# Changing a nanobody against a molybdopterin converting factor subunit

The target is the molybdopterin converting factor small subunit from Thermodesulfobacteriota, possibly one domain of it. Its site spans a strand, helical stretches and adjoining loops.

Target sequence: MNVDFYLYASLARYLPEDARAEKKTIVSVSPGTTARDLLKTFEVPEKEVKLVFVNGVRKNLDAVVSEGDRVGMFPPVGGG

Starting nanobody (VHH): EVQLVESGGGLVQAGGSLRLSCVASGITLKNRYLAWYRQPPGNERDWVATIGQFGEVYADSVKGRFTVSRDNAKNTLYLQMNSLEPEDTATYYCWDRRDDIWGQGTLVTVSS

Modelled complex:
């Protein structure tokens, strides 16, 4: 199944080079995949992620994603 | 020493298929962020596909035709290339992001 995965601000560096300017990519995953699993797929440290959104709704990393979901992640605000 | 070695390249006619292999030594590929890149003759290296612990990502130009996979038992990354087109002609490289290691490449030539 496919998920639109967005990594904002400094997190965009974990995306494939061609996707960094758009800060998004389409990820092919299995049913039952969580937001945490998306981070692990791109080797993003969980401690670098402050906010998780699924289709505009704030979630935690245990949220299970579905076909066609837009999953966005943001780093901590401000710190430097 | 850590090494990635690609193989499986060759000459194939348009519409054909090839499976590329990237065998690792000195590291374990399991759960790693790994990618295939390609460099067409006279052009820059382009990203092709990525596989991570739980998912895969494809460049638009290969989506639906190419499949990246990993066999942990053989410590090997694969790229299955179907419906090959002349524009797929390139040297194909595997890459391990964690250690920033590239293979030496394998040449794929697709004739019309």
């Amino acid at each position: 199944m496919n998920v639109d995965f967005y990594l904002y601000a400094s997190l965009a560096r974990y995306l494939p080079e061609d996707a960094r300017a758009e800060k998004k990519t389409i990820v092919s995953v299995s049913p039952g995949t969580t937001a945490r699993d998306l981070l692990k797929t791109f080797e993003v440290p969980e401690k670098e992620v402050k906010l998780v959104f699924v289709n505009g709704v704030r979630k935690n990393l245990d949220a299970v994603v579905s076909e066609g979901d837009r999953v966005g992640m943001f780093p901590p605000v401000g710190g430097g | 020493e850590v090494q990635l070695v690609e193989s499986g390249g060759g000459l194939v006619q348009a519409g054909g298929s090839l499976r590329l292999s990237c065998v690792a030594s000195g590291i374990t590929l399991k759960n790693r962020y790994l990618a295939w890149y390609r460099q067409p003759p006279g052009n820059e290296r382009d990203w092709v596909a990525t596989i991570g612990q739980f998912g895969e990502v494809y460049a638009d130009s290969v989506k639906g035709r190419f499949t990246v996979s990993r066999d942990n038992a053989k410590n090997t990354l694969y790229l299955q290339m179907n419906s090959l087109e002349p524009e797929d002609t390139a040297t194909y490289y595997c890459w391990d992001r964690r250690d920033d290691i590239w293979g030496q490449g394998t040449l794929v030539t697709v004739s019309s």

Every structure and effect on binding here is computed, not measured. Numbering runs sequentially along each chain, without an antibody scheme. Each candidate changes the parent, the best design so far. Residues are the binder's unless marked as the target's.

## Candidate 1

Tyr33 in CDR1 rests against target Phe42 and Glu43, and Val57 in CDR2 against target Thr25, Val27 and Phe42. Do Y33L and V57Y reduce predicted affinity?

Prediction: Yes, greatly, and no reliable pose emerges. Losing the ring at 33 or crowding the surface under 57 could be responsible.

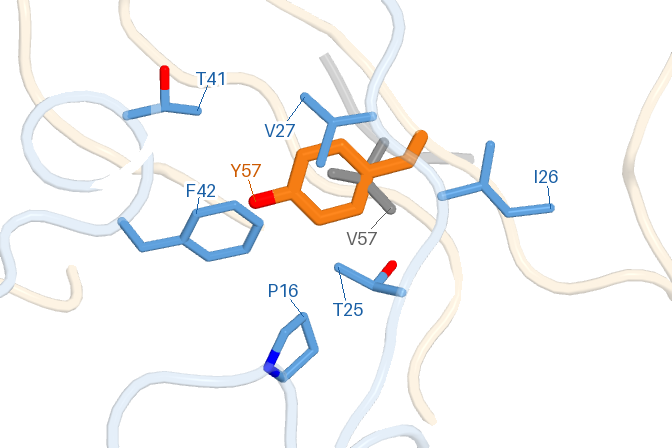
V57Y, old side chain gray and new orange, with target Thr25, Val27 and Phe42 in blue. Throughout, dashed lines are the polar contacts of just the one model drawn; the description keeps to bonds found in a majority of the models.

## Candidate 2

Tyr33 lies on target Phe42, Gln53 grazes target Lys40 and Thr41, and Gly55's backbone hydrogen-bonds to that threonine. Is it true that Y33I, Q53H and G55K weaken modelled binding?

Prediction: Yes, severely. Placement becomes uncertain, perhaps because lysine needs room that glycine does not.

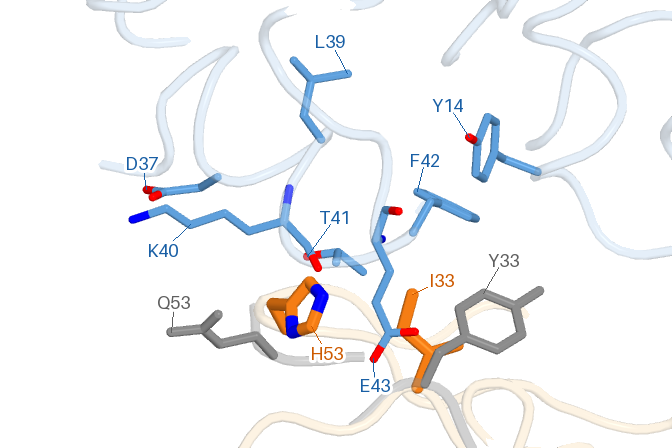
Y33I and Q53H on the parent's pose, with target Lys40, Thr41 and Phe42.

## Candidate 3

Arg32 brushes target Glu43, Val57 covers target Val27, and Arg97 in CDR3 hydrogen-bonds to the backbone of target Tyr14 and Phe42. Are R32Y, V57G and R97F an upgrade?

Prediction: No, a large downgrade, without a dependable pose. Glycine offers no side chain for packing and phenylalanine's ring cannot replace arginine's hydrogen bonds, so both may contribute.

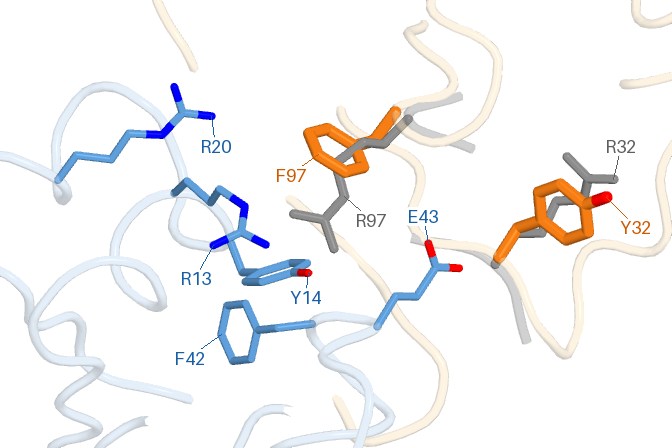
R97F and R32Y on the parent's pose, with target Tyr14, Phe42 and Glu43.

## Candidate 4

Tyr33 sits against target Phe42 and Glu43, while Thr50 just reaches target Pro16. Do Y33N and T50W lower expected affinity?

Prediction: Yes, they lower it, and the pose is unsettled. Asparagine may cover the target's ring poorly, or tryptophan may be too large.

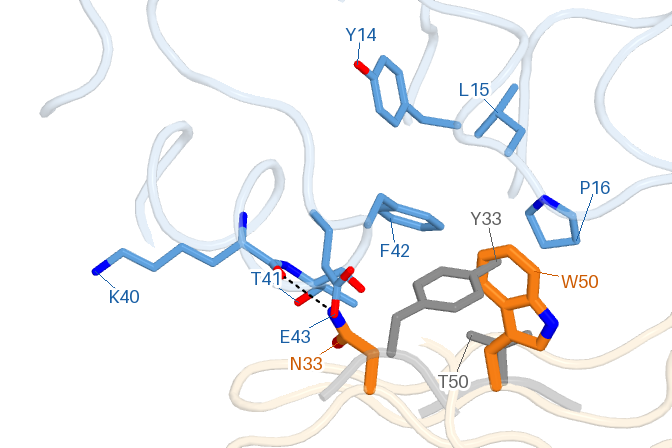
Y33N and T50W with target Pro16, Phe42 and Glu43.

## Candidate 5

Asn31 and Arg98 skim target Glu43, and Arg97 bonds to the target's backbone. Would a colleague be right to expect poorer binding from N31Q, R97H and R98K?

Prediction: Yes, far poorer, with no trustworthy placement. Histidine plausibly lacks arginine's reach.

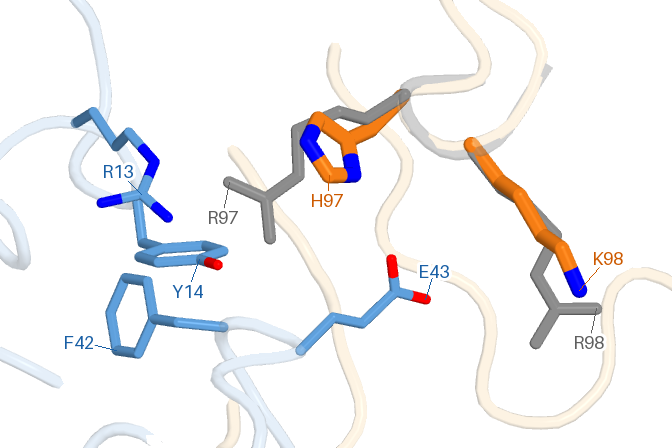
R97H and R98K on the parent's pose, with target Tyr14, Phe42 and Glu43.

## Candidate 6

Arg97 bonds to target Tyr14 and Phe42, and Arg98 grazes target Glu43. Do R97T and R98S improve on the parent?

Prediction: No, they fall far behind, and docking is uncertain. Removing two long, positive side chains near a glutamate is a likely cause.

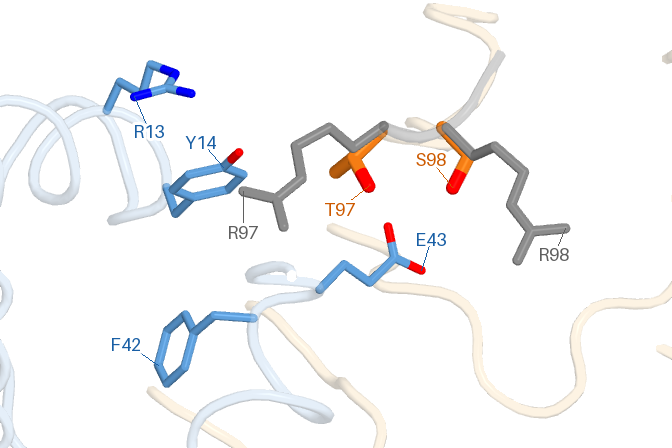
R97T and R98S on the parent's pose, with target Tyr14, Phe42 and Glu43.

## Candidate 7

Glu56 pairs backbone to backbone with target Ser28, while Asp99 has no consistent target contact. Do E56T and D99A reduce computed affinity?

Prediction: No, they raise it greatly, and both carry forward. Thr56 keeps the backbone bond, and Arg98 gains a salt bridge to target Glu43. Threonine suits strand pairing, and shedding two negative charges may suit this acidic site, but neither change is tested alone.

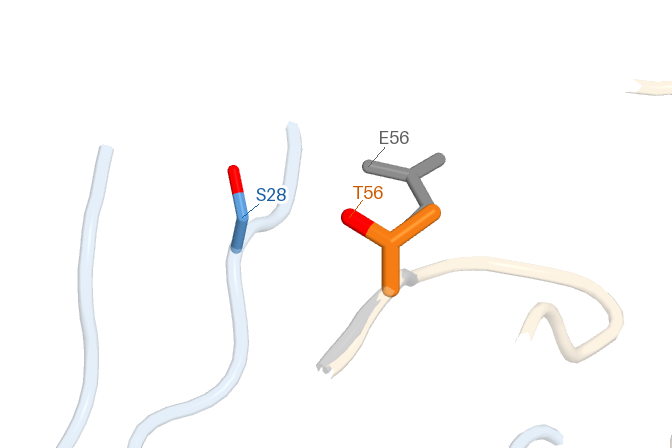
E56T with target Ser28.

## Candidate 8

Asn31 lightly meets target Glu43, as Gln53 does target Lys40 and Thr41. Is it true that N31G and Q53A weaken predicted binding?

Prediction: No, it is comparable, and the parent stays. The light contacts persist, and Gly55 regains a backbone bond to target Thr41. Neither original side chain seems essential.

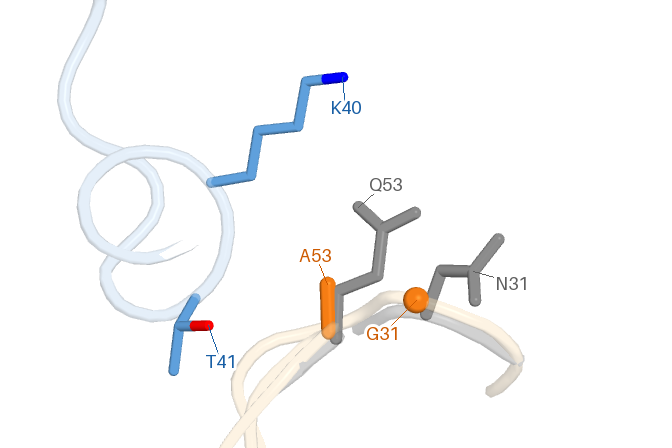
Q53A and N31G with target Lys40 and Thr41.

## Candidate 9

Arg32 grazes target Glu43, Phe54 leans on target Asp37 and Lys40, and Gly55 skims target Val27 through Val29 and Thr41. Are R32L, F54L and G55Y an upgrade?

Prediction: No, a steep downgrade, leaving no convincing pose. Tyrosine may not fit between the target's strand and helix.

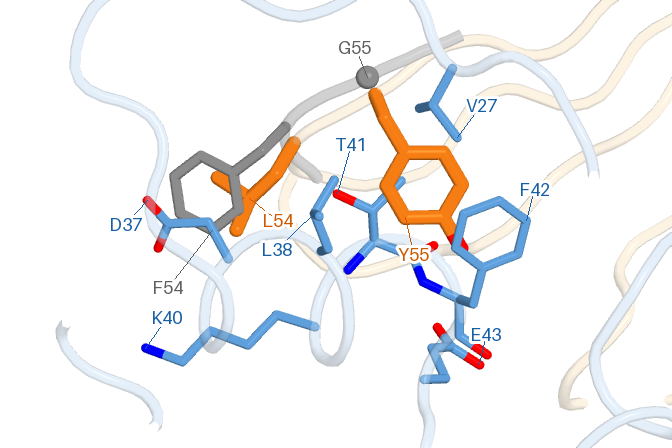
F54L and G55Y on the parent's pose, with target Val27, Asp37 and Thr41.

## Candidate 10

Asn31 brushes target Glu43. Phe54 rests on target Asp37 and Lys40, its backbone bonded to target Thr41. Do N31T and F54Y reduce modelled affinity?

Prediction: No, it is about the same, and neither is kept. These contacts all survive, presumably because tyrosine preserves the ring.

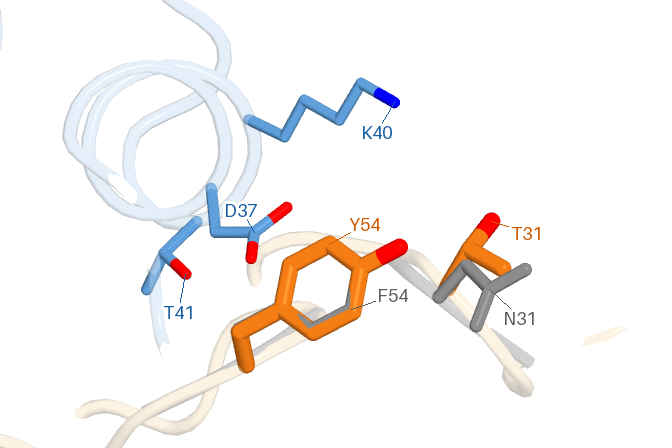
F54Y and N31T with target Asp37, Lys40 and Thr41.

## Candidate 11

Arg32 and Gly52 just reach target Glu43 and Thr41 respectively, and Thr56 pairs with target Ser28. Would a colleague be right to expect weaker binding from R32Q, G52S and T56A?

Prediction: Yes, much weaker. The pose changes: Ser52 hydrogen-bonds to target Glu43, while Gln32 and Ala56 lack stable target contacts. The new bond apparently cannot offset the lost strand pairing.

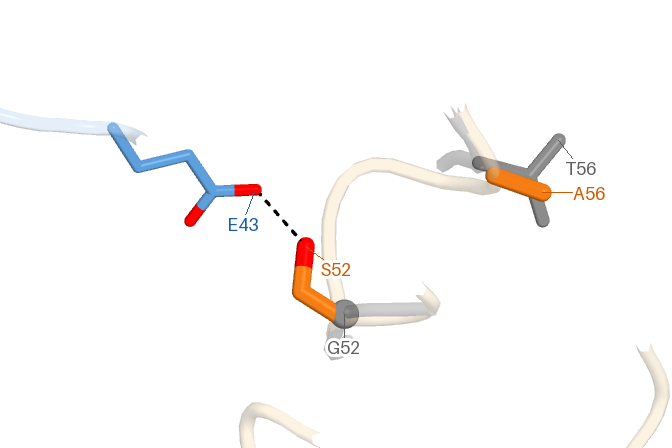
T56A and G52S with target Glu43, the parent overlaid on the candidate's pose.

## Candidate 12

Thr50 grazes target Pro16, and Arg97 bonds to the target's backbone. Are T50V and R97H a step up?

Prediction: No, a long step down, with placement in doubt. Valine is close to threonine in size, making the lost arginine the likelier cause.

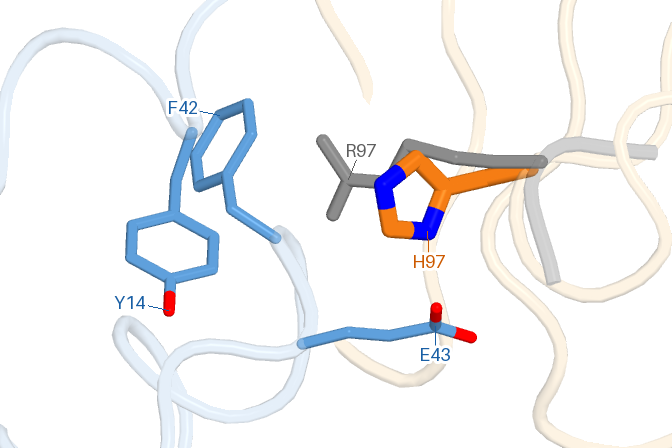
R97H with target Tyr14, Phe42 and Glu43.

## Candidate 13

Arg32 skims target Glu43, Gly52 skims target Thr41, and Arg97 bonds to target Tyr14 and Phe42. Do R32P, G52H and R97F lower predicted affinity?

Prediction: Yes, sharply, and no clear pose remains. Proline could distort CDR1, histidine could crowd CDR2, and phenylalanine lacks arginine's donor groups.

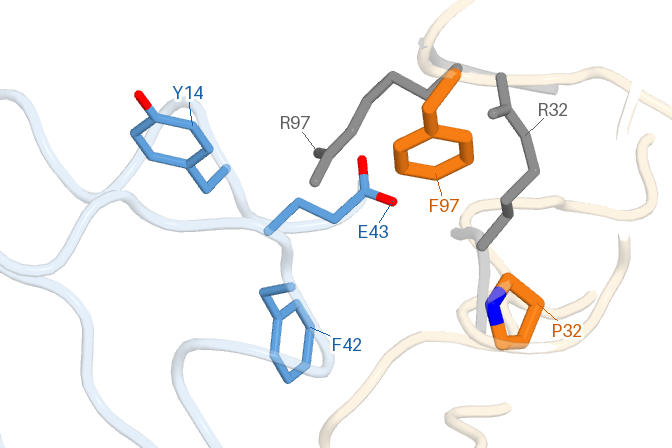
R97F and R32P on the parent's pose, with target Tyr14, Phe42 and Glu43.

## Candidate 14

Gly52 brushes target Thr41, while Thr56 and Arg97 both bond to the target's backbone. Is it true that G52A, T56S and R97H weaken computed binding?

Prediction: Yes, greatly, and the pose is unreliable. R97H again accompanies a large loss, which implicates it without isolating it.

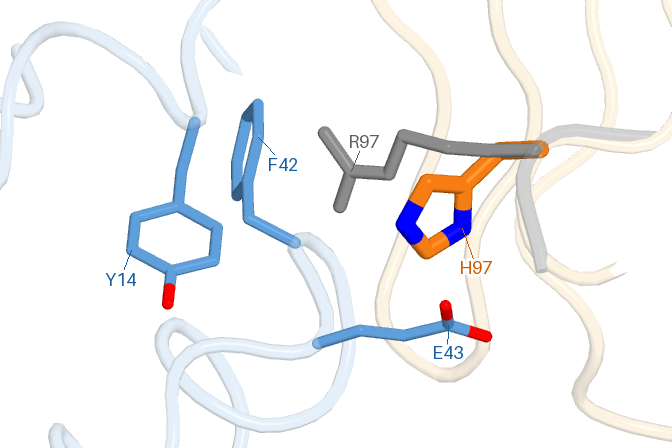
R97H on the parent's pose, with target Tyr14, Phe42 and Glu43.

## Candidate 15

Gly55 skims the target's strand, where Thr56 pairs with target Ser28. Are G55T and T56D an upgrade?

Prediction: No, a major downgrade, with no settled placement. A branched side chain may crowd position 55, and aspartate restores negative charge while favoring strands poorly.

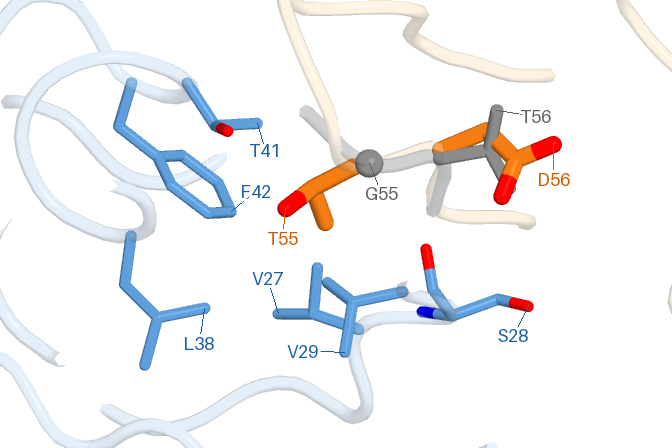
G55T and T56D on the parent's pose, with target Val27, Ser28 and Thr41.

## Candidate 16

Asn31 and Arg32 lightly touch target Glu43, as Gly52 does target Thr41. Do N31K, R32K and G52D reduce expected affinity?

Prediction: Yes, heavily, and docking is doubtful. Aspartate may bring unwelcome bulk and charge near target Glu43.

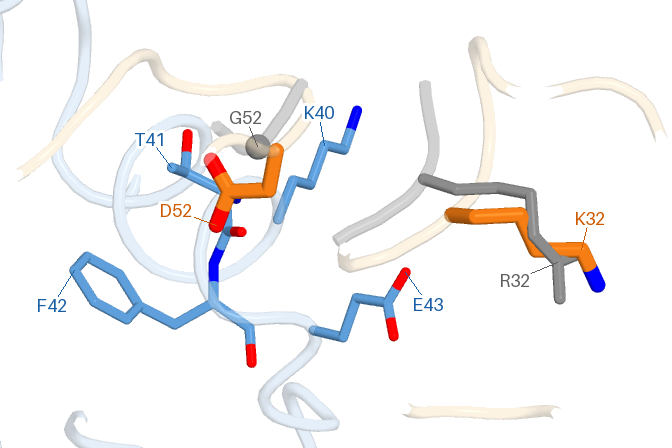
G52D and R32K on the parent's pose, with target Thr41 and Glu43.

## Candidate 17

Phe54 lies against target Asp37 and Lys40, Gly55 grazes the target's strand, and Thr56 bonds to target Ser28. Would a colleague be right to predict poorer binding from F54L, G55D and T56P?

Prediction: Yes, far poorer, without a credible pose. Proline lacks the amide hydrogen used in strand pairing, though the lost ring and glycine may matter too.

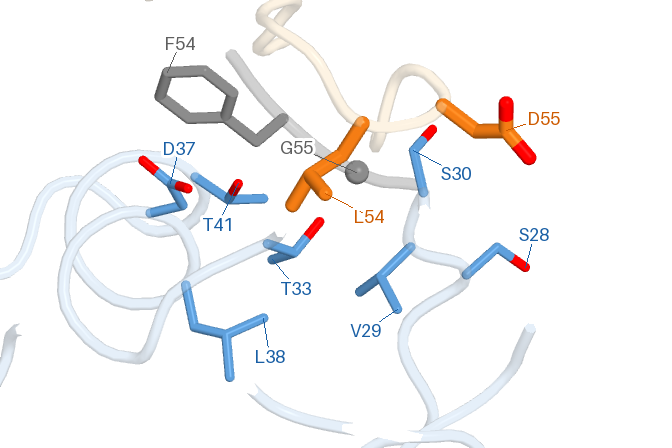
F54L and G55D with target Ser28, Asp37 and Thr41.

## Candidate 18

In CDR1, Thr28 and Leu34 have no lasting target contact, and Asn31 brushes target Glu43. Are T28I, N31Y and L34T an upgrade?

Prediction: Yes, an upgrade, and all three are kept. Arg97 gains a salt bridge to target Glu43. Tyr31 still only brushes that glutamate and the other two stay out of steady contact, so their own contacts do not explain the gain.

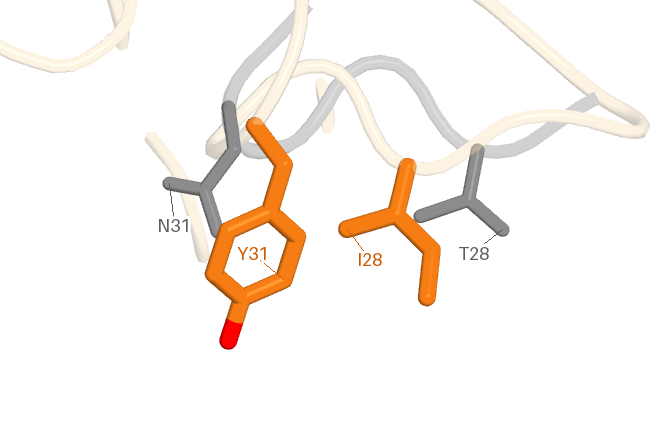
N31Y and T28I, with no target residue close enough to draw.

## The best design and what the target wants

Candidate 18 is the best overall. It carries T28I, N31Y, L34T, E56T and D99A, has a confidently modelled interface, and is predicted to bind far better than the start.

Final sequence: EVQLVESGGGLVQAGGSLRLSCVASGIILKYRYTAWYRQPPGNERDWVATIGQFGTVYADSVKGRFTVSRDNAKNTLYLQMNSLEPEDTATYYCWDRRADIWGQGTLVTVSS

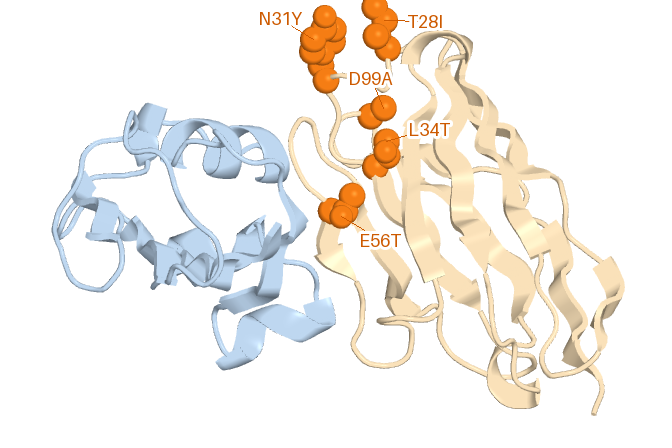
The final complex, target pale blue and binder pale orange, with changed side chains as orange spheres.

The predictions favor aromatic Tyr33 and compact, hydrophobic Val57 around target Phe42, with phenylalanine or tyrosine at 54 against target Asp37 and Lys40. They favor Thr56 pairing with target Ser28, and arginines at 97 and 98 forming salt bridges to target Glu43, with Arg97 also reaching the target's backbone. In the framework, never varied here, Trp47 covers target Pro16 and Asp18, and Tyr37 hydrogen-bonds to target Glu17.

Positions 31 and 53 tolerate some variation. The predictions disfavor replacing Tyr33, Val57 or Arg97, adding side chains at Gly52 or Gly55, and having acids at 56 and 99. Every candidate replacing Arg32 also loses, despite that residue's light contact. Because changes always come in groups, these preferences for individual positions remain inferences.